# Substitutions in a minibinder against a polyketide cyclase

The target is a polyketide cyclase from Nocardiopsaceae.

Target sequence: MRLTRRTGLPEGLRSRISLQRGERVLAVTGGGADAALVATDRALHLPDGHAVPWEHIDRARWTEEGLTFTEEGHGRRVFGVEDPGRLAEVVYERVTATIVVSRHVPLEGGGEDGEGFRLVARRPPGGTDVSWQVHVDEGVDPQDPRVAALAGPELAALRAQMGV

Starting binder sequence: SEDLERLKELVLEIVRKNVGEKEAKKVLREYEEYVKRKGIRFAGTGLIMLLQNHDYDELSIEDVRRAIKFYREIRRKNQ

This is the structural model for those sequences.
Amino acid sequence: MRLTRRTGLPEGLRSRISLQRGERVLAVTGGGADAALVATDRALHLPDGHAVPWEHIDRARWTEEGLTFTEEGHGRRVFGVEDPGRLAEVVYERVTATIVVSRHVPLEGGGEDGEGFRLVARRPPGGTDVSWQVHVDEGVDPQDPRVAALAGPELAALRAQMGV
Amino acid sequence: SEDLERLKELVLEIVRKNVGEKEAKKVLREYEEYVKRKGIRFAGTGLIMLLQNHDYDELSIEDVRRAIKFYREIRRKNQ
Repeated sequence: MRLTRRTGLPEGLRSRISLQRGERVLAVTGGGADAALVATDRALHLPDGHAVPWEHIDRARWTEEGLTFTEEGHGRRVFGVEDPGRLAEVVYERVTATIVVSRHVPLEGGGEDGEGFRLVARRPPGGTDVSWQVHVDEGVDPQDPRVAALAGPELAALRAQMGV
Repeated sequence: SEDLERLKELVLEIVRKNVGEKEAKKVLREYEEYVKRKGIRFAGTGLIMLLQNHDYDELSIEDVRRAIKFYREIRRKNQ
């Protein structure tokens, strides 16, 4: 179909994703319509049409195999990407743009590198509301009772410092 | 190329702020090997991969964005 007209959306892919009014496409990976990722100013659109808001993406990492990240409420996602093009930079920029503040809290006995968790305040693209998230480090059990015990007091301290 | 060498110097500058000189040079060698193996069009991906391996808490988001911006200028000039 008219792929050059779209500059980033193969014909088959357009039918699988739903863009909100005013949502702009920033980058598209190759690999055909069934495997493509579409980055916009609001979200990462997955091959099945599911859109993940940037503020719901944590620990996005690029490997030689492709992109991995943790999606809030869904866990770890892995996508093969043959030619990342502009997507690598766009994902980094958009995810970090939603971060208002981040504080790492090490757990006592959190391993050799002081493993623990991060408290992260996120703001959606174009929005003003701030939400708080707890992201455990790799190797830390999200159900570790020490996380819950420390997260509350540390969050209260951060909110007091920020006036929120 | 001159542009690639400038990008490597920027990467070294960024990583050196957070680790010792010996470790920073090791990180730069890893970046160079990745780019050599994959080709210059993967230099931006390599930059992101390298910086993600060093925990964002130790690197300035602003510095990483400056490197990405510089890489984009290089990419635009070479295309």

All structures and binding effects described here are computed predictions, not measurements.

Step 1. With leucine in place of Met49, the binder is predicted to associate far less readily than its parent, the best design so far (here, the starting sequence). Met49, in binder helix 3, rests against target Trp62 and Thr63, whereas the variant has no reliable bound structure. Both side chains are hydrophobic, so the site may need methionine's flexible, unbranched shape. Met49 stays.

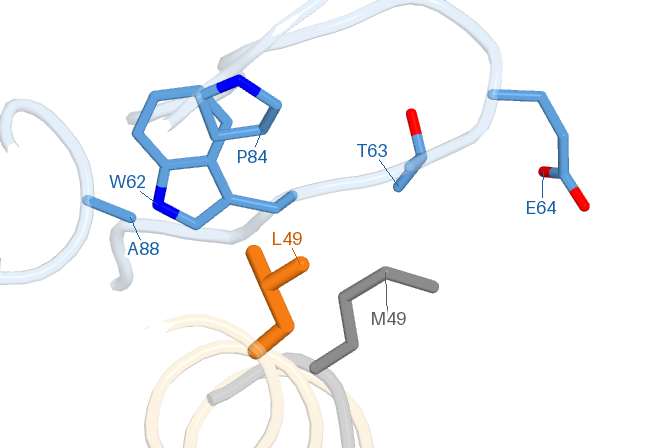
Leucine (orange) in place of binder Met49 (gray), with target Trp62, Thr63, Glu64, Pro84 and Ala88 in blue. Each close-up shows one of several predicted models, with close polar atoms joined by dashes; some don't hold up in repeat predictions, and the text doesn't count them.

Step 2. The variant with tyrosine in place of Val64 is predicted to bind worse. Valine, in binder helix 4, sits against target Tyr92. The variant's placement is uncertain, but a large ring plausibly crowds a space suited to a small hydrophobic group. Valine is kept.

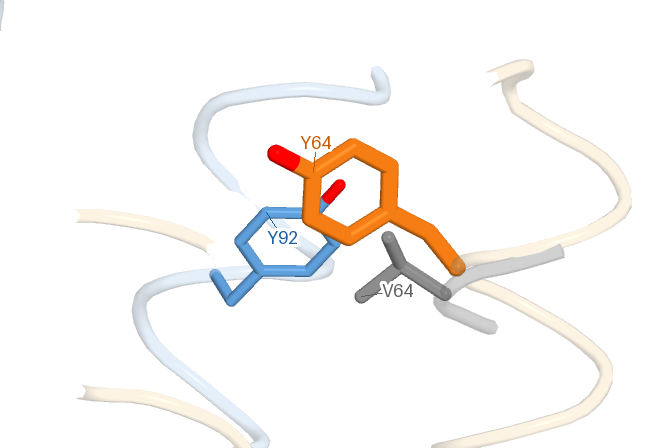
Tyrosine in place of Val64, overlaid on the parent's pose beside target Tyr92.

Step 3. The binder with leucine in place of Arg72 is expected to underperform the parent by a wide margin. This helix 4 arginine forms a salt bridge with target Glu93 while lying near the like-charged target Arg86. With leucine, no convincing complex emerges, suggesting that the bridge is worth more than the repulsion costs. Arg72 remains.

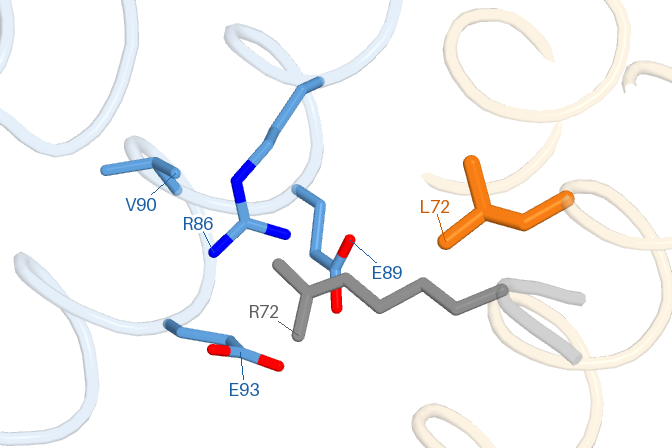
Leucine in place of Arg72, with target Arg86, Glu89, Val90 and Glu93.

Step 4. With glutamine in place of Tyr71, predicted association is far weaker. The helix 4 tyrosine lies against target Glu89, and the variant cannot be placed reliably. Glutamine is polar too, but it lacks the broad ring that probably supports this contact. The parent stands.

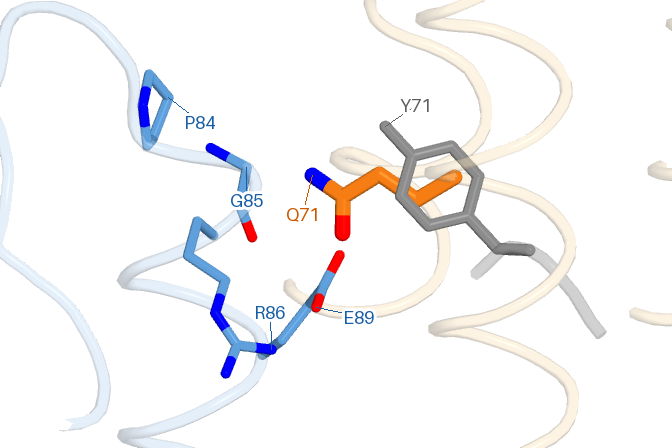
Glutamine in place of Tyr71, with target Pro84, Gly85, Arg86 and Glu89.

Step 5. The variant with lysine in place of Arg37 is computed to bind worse. Arg37 reaches from binder helix 2 to form a salt bridge with target Glu64, while lysine's contacts are unresolved. Since the charge is preserved, arginine's longer reach or hydrogen-bonding geometry may be what matters. The substitution is dropped.

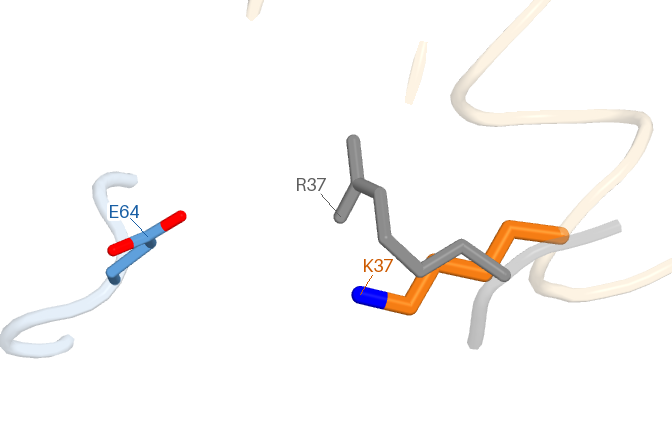
Lysine in place of Arg37, with target Glu64.

Step 6. The binder with serine in place of Ile61 is predicted to underperform the parent. Isoleucine, in helix 4, packs against target Thr96. The variant has no well-defined position on the target, perhaps because small, polar serine offers too little surface for that packing. Ile61 is retained.

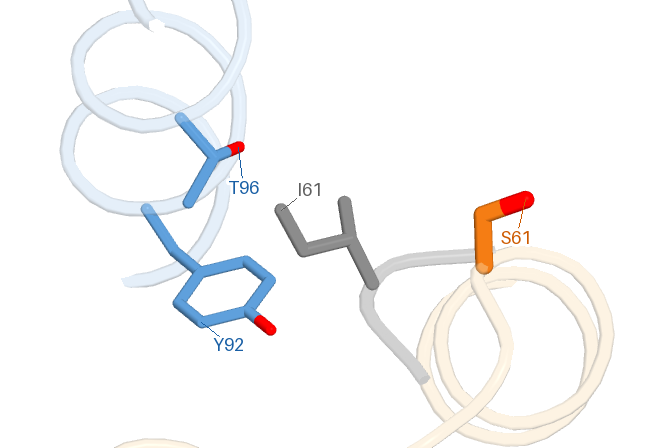
Serine in place of Ile61, with target Tyr92 and Thr96.

Step 7. With glutamine in place of Asp57, the binder is expected to associate less readily. This loop aspartate only grazes target Ser102, His104 and Arg118, and the variant's arrangement is uncertain. Such light contacts explain little, though a longer-range attraction to Arg118 may be lost with the negative charge. Aspartate stays.

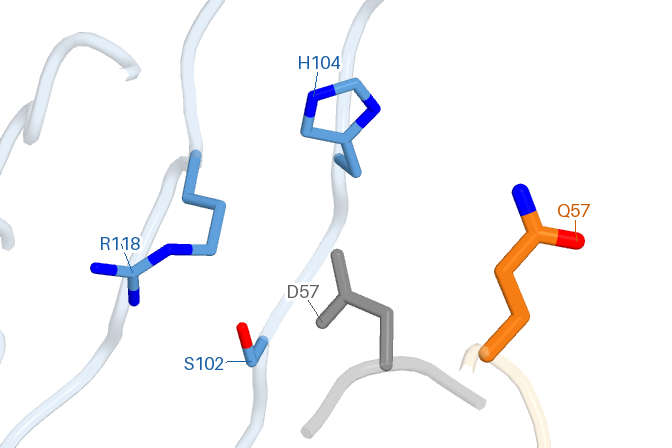
Glutamine in place of Asp57, overlaid on the parent's pose with target Ser102, His104 and Arg118.

Step 8. The variant with methionine in place of Tyr56 is predicted to bind about as well. The loop tyrosine has no consistent target partner, while methionine brushes target Tyr92. Binder Ile61 also gains contact with Tyr92, but binder Ile68 loses target Tyr92 and Glu93, and binder Tyr71 loses target Glu89. The changes may roughly cancel, and the parent is kept.

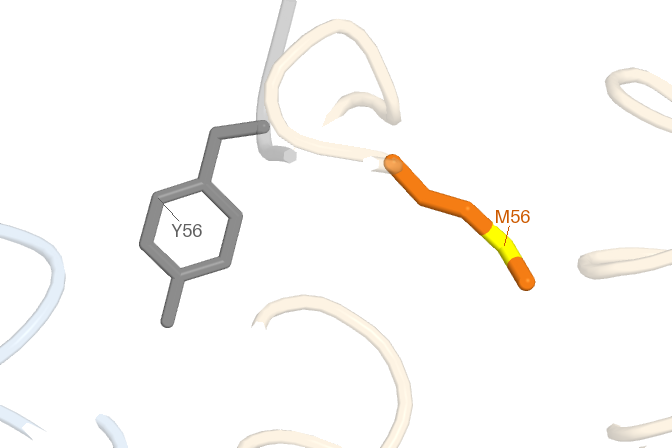
Methionine in place of Tyr56, with the parent overlaid on the variant's pose and no target residue near enough to draw.

Step 9. The binder with arginine in place of Thr45 is computed to fall short of the parent. Thr45, in helix 3, lightly touches target Trp62, Pro84 and Ala88. No dependable complex results with arginine, whose bulk and charge probably suit this largely nonpolar patch poorly. Threonine remains.

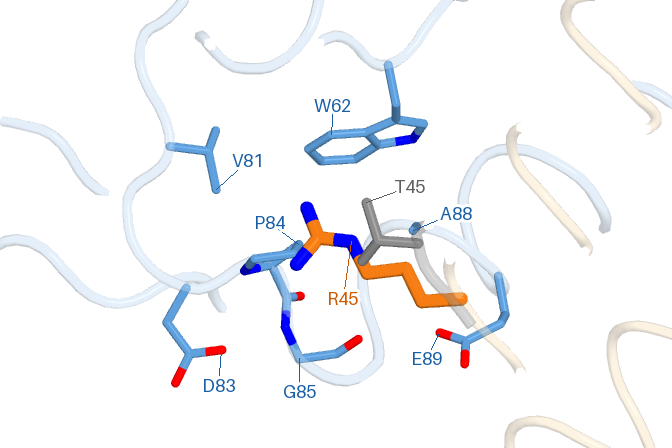
Arginine in place of Thr45, overlaid on the parent's pose with target residues including Trp62, Asp83, Pro84 and Ala88.

Step 10. With serine in place of Ile48, the binder is predicted to associate about as readily as the parent. Isoleucine, in helix 3, contacts target Trp62 and Tyr92, whereas serine meets target Glu89 as the binder shifts. Binder Thr45 gains packing with target Gly85 and a backbone hydrogen bond to Glu89, and binder Met49 reaches target Ala88. Binder Arg37 loses its bridge to target Glu64, while binder Arg72 moves clear of target Arg86. The rearrangement appears to offset the lost hydrophobic packing without a net gain, so Ile48 stays.

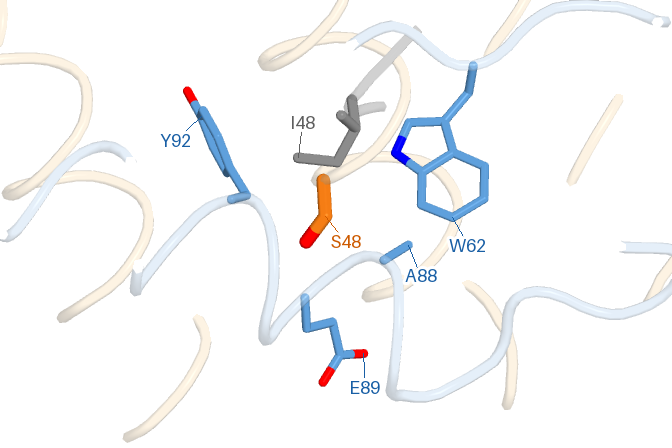
Serine in place of Ile48, with target Trp62, Ala88, Glu89 and Tyr92.

Step 11. The variant with lysine in place of Arg75 is expected to bind far worse. Arg75, in helix 4, forms a salt bridge with target Glu89 despite the nearby target Arg86. Lysine leaves the binding geometry in doubt. As in step 5, positive charge alone seems insufficient, and arginine is kept.

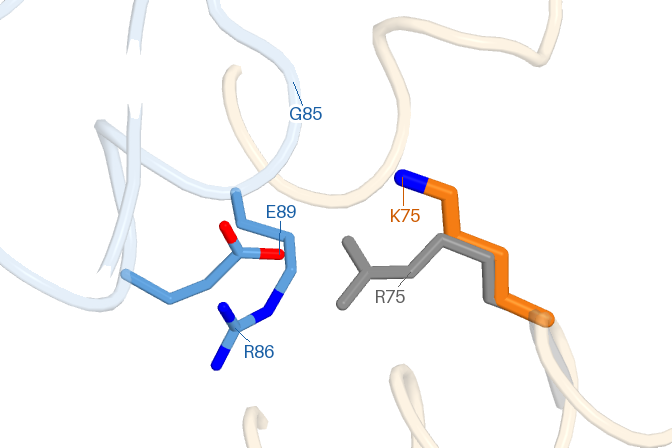
Lysine in place of Arg75, overlaid on the parent's pose with target Gly85, Arg86 and Glu89.

Step 12. The binder with asparagine in place of Arg65 is predicted to underperform the parent. This helix 4 arginine hydrogen-bonds to target Thr96. Asparagine can also donate hydrogen bonds but may be too short, although the variant's structure is too uncertain to confirm this. The parent carries on.

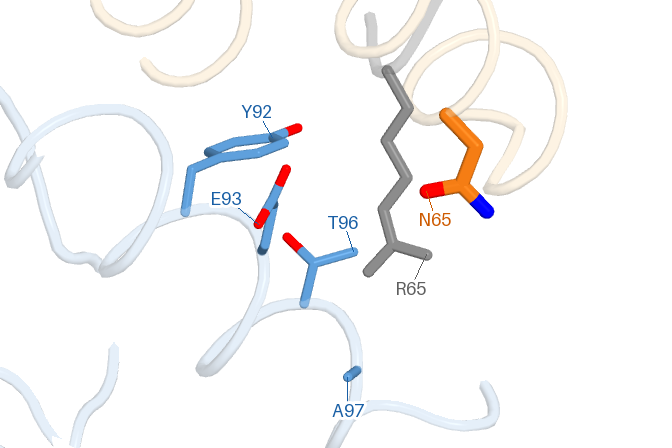
Asparagine in place of Arg65, with target Tyr92, Glu93, Thr96 and Ala97.

Step 13. With glutamate in place of Arg65, the binder is computed to associate less readily. Again there is no trustworthy bound structure. Like asparagine, glutamate lacks the long donor side chain that reaches target Thr96, and it may also repel target Glu93. Arg65 is retained.

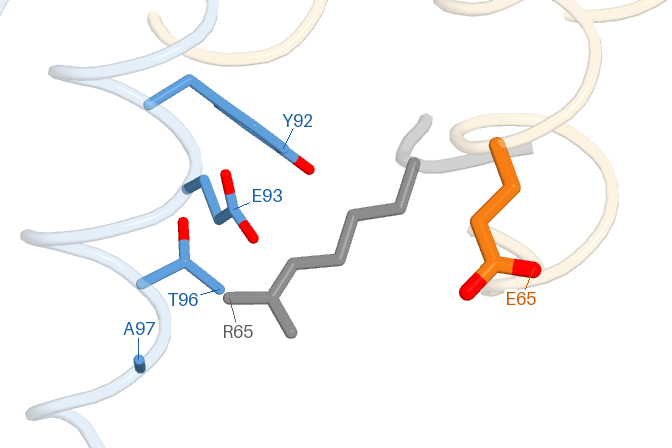
Glutamate in place of Arg65, with target Tyr92, Glu93, Thr96 and Ala97.

Step 14. The variant with lysine in place of Phe42 is predicted to bind far better. Phenylalanine, in helix 3, leans on target Pro84, while lysine forms a salt bridge with target Asp83. That target loop also carries Glu82, so a positive side chain plausibly complements it better than a ring. Elsewhere, binder Leu51 and Gln52 gain packing against target Tyr92 and Ala60, respectively, and binder Arg72 no longer sits close to target Arg86. This variant becomes the parent.

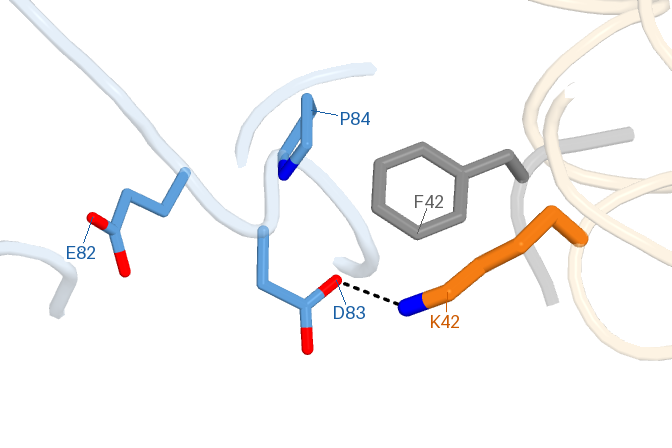
Lysine in place of Phe42, with target Glu82, Asp83 and Pro84.

Step 15. The binder with tyrosine in place of Arg65 is expected to fall far short of the new parent. Arginine now only skims target Ala97, and tyrosine makes similarly faint contact with target Glu93 and Ala97. These contacts do not explain so large a loss. Every replacement tried here removes a positive charge near Glu93, which may be a shared cause. Arginine stays.

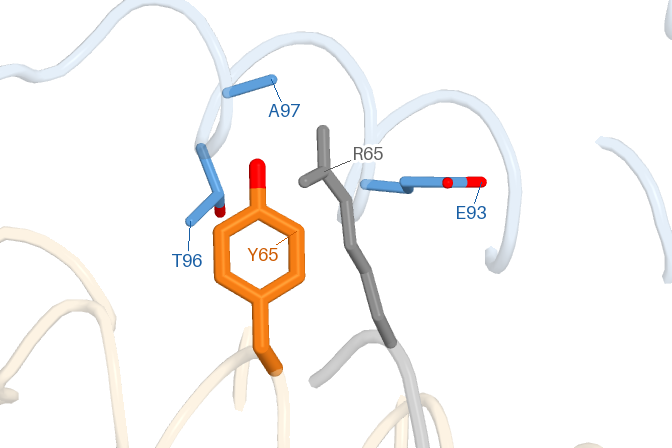
Tyrosine in place of Arg65, with target Glu93, Thr96 and Ala97.

Step 16. With arginine in place of Ile61, the binder is predicted to associate less readily. In this parent, isoleucine just reaches target Thr96. Arginine instead grazes target Ala97, and the binder shifts position. Together with step 6, this suggests a preference for a medium-sized hydrophobic side chain. Ile61 is kept.

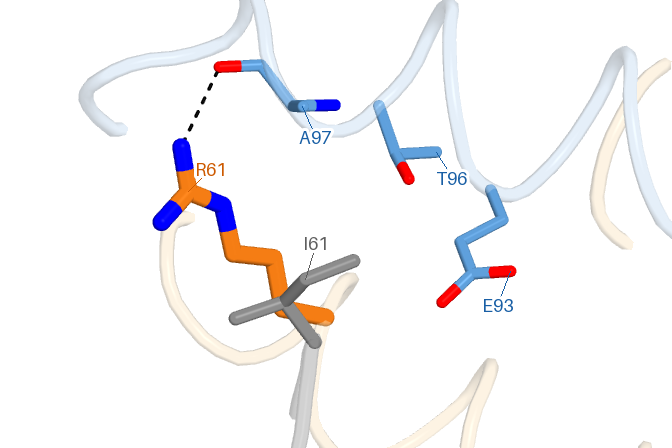
Arginine in place of Ile61, with target Glu93, Thr96 and Ala97.

Step 17. The variant with isoleucine in place of Gln52 is predicted to bind better. In the parent, this helix 3 glutamine contacts target Ala60 and Tyr92 and hydrogen-bonds to target Trp62. Isoleucine gives up that bond and nestles against target Trp62, Ala88 and Tyr92, a patch that seems to reward nonpolar packing. Binder Tyr56 gains contact with target Ile99, and binder Arg65 gains hydrogen bonds to target Thr96 and the backbone of Glu93. In exchange, binder Ile48 and Leu51 lose target Tyr92, and binder Tyr71 loses target Glu89. The substitution is carried forward.

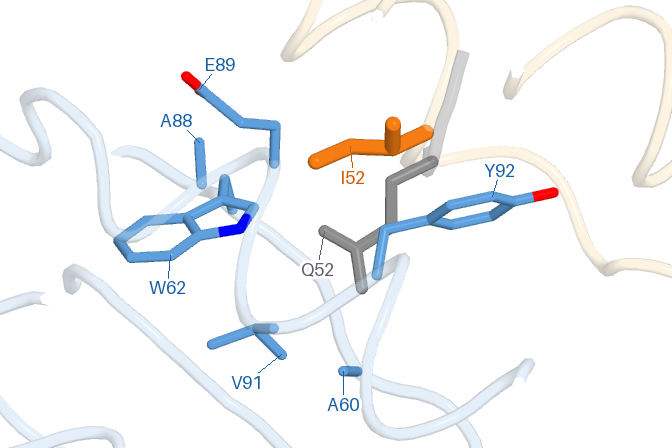
Isoleucine in place of Gln52, with target residues including Ala60, Trp62, Ala88 and Tyr92.

The best design overall combines lysine in place of Phe42 with isoleucine in place of Gln52. It is predicted to bind far better than the starting design, and its interface is modelled with confidence.

Final binder sequence: SEDLERLKELVLEIVRKNVGEKEAKKVLREYEEYVKRKGIRKAGTGLIMLLINHDYDELSIEDVRRAIKFYREIRRKNQ

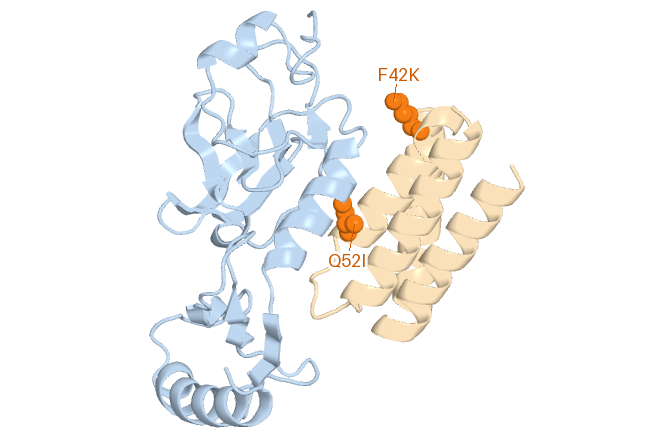
The final complex, with the target in pale blue, the binder in pale orange, and binder Lys42 and Ile52 as orange spheres.

For this target, the predictions favor a hydrophobic center built around its Trp62 and Tyr92. Binder helix 3 supplies flexible Met49 and branched Ile52, while helix 4 supplies compact Val64 and Ile68, with Ile61 against target Thr96. Around that center, they favor positive side chains facing the target's acidic residues: binder Lys42 for Asp83, Arg72 for Glu93 and Arg75 for Glu89. Binder Arg65 adds hydrogen bonds to the target helix. Binder Asn53 and Asp55 make polar contacts with target Arg61, although they, like Ile68, are untested by substitution.

The predictions disfavor bulky replacements at binder positions 45 and 64, leucine at 49, polar or charged residues at 61, and exchanging arginine for lysine at 37 or 75. They also favor keeping arginine at 65 and 72, along with binder Asp57 and Tyr71, although those last two are not among the final design's main contacts.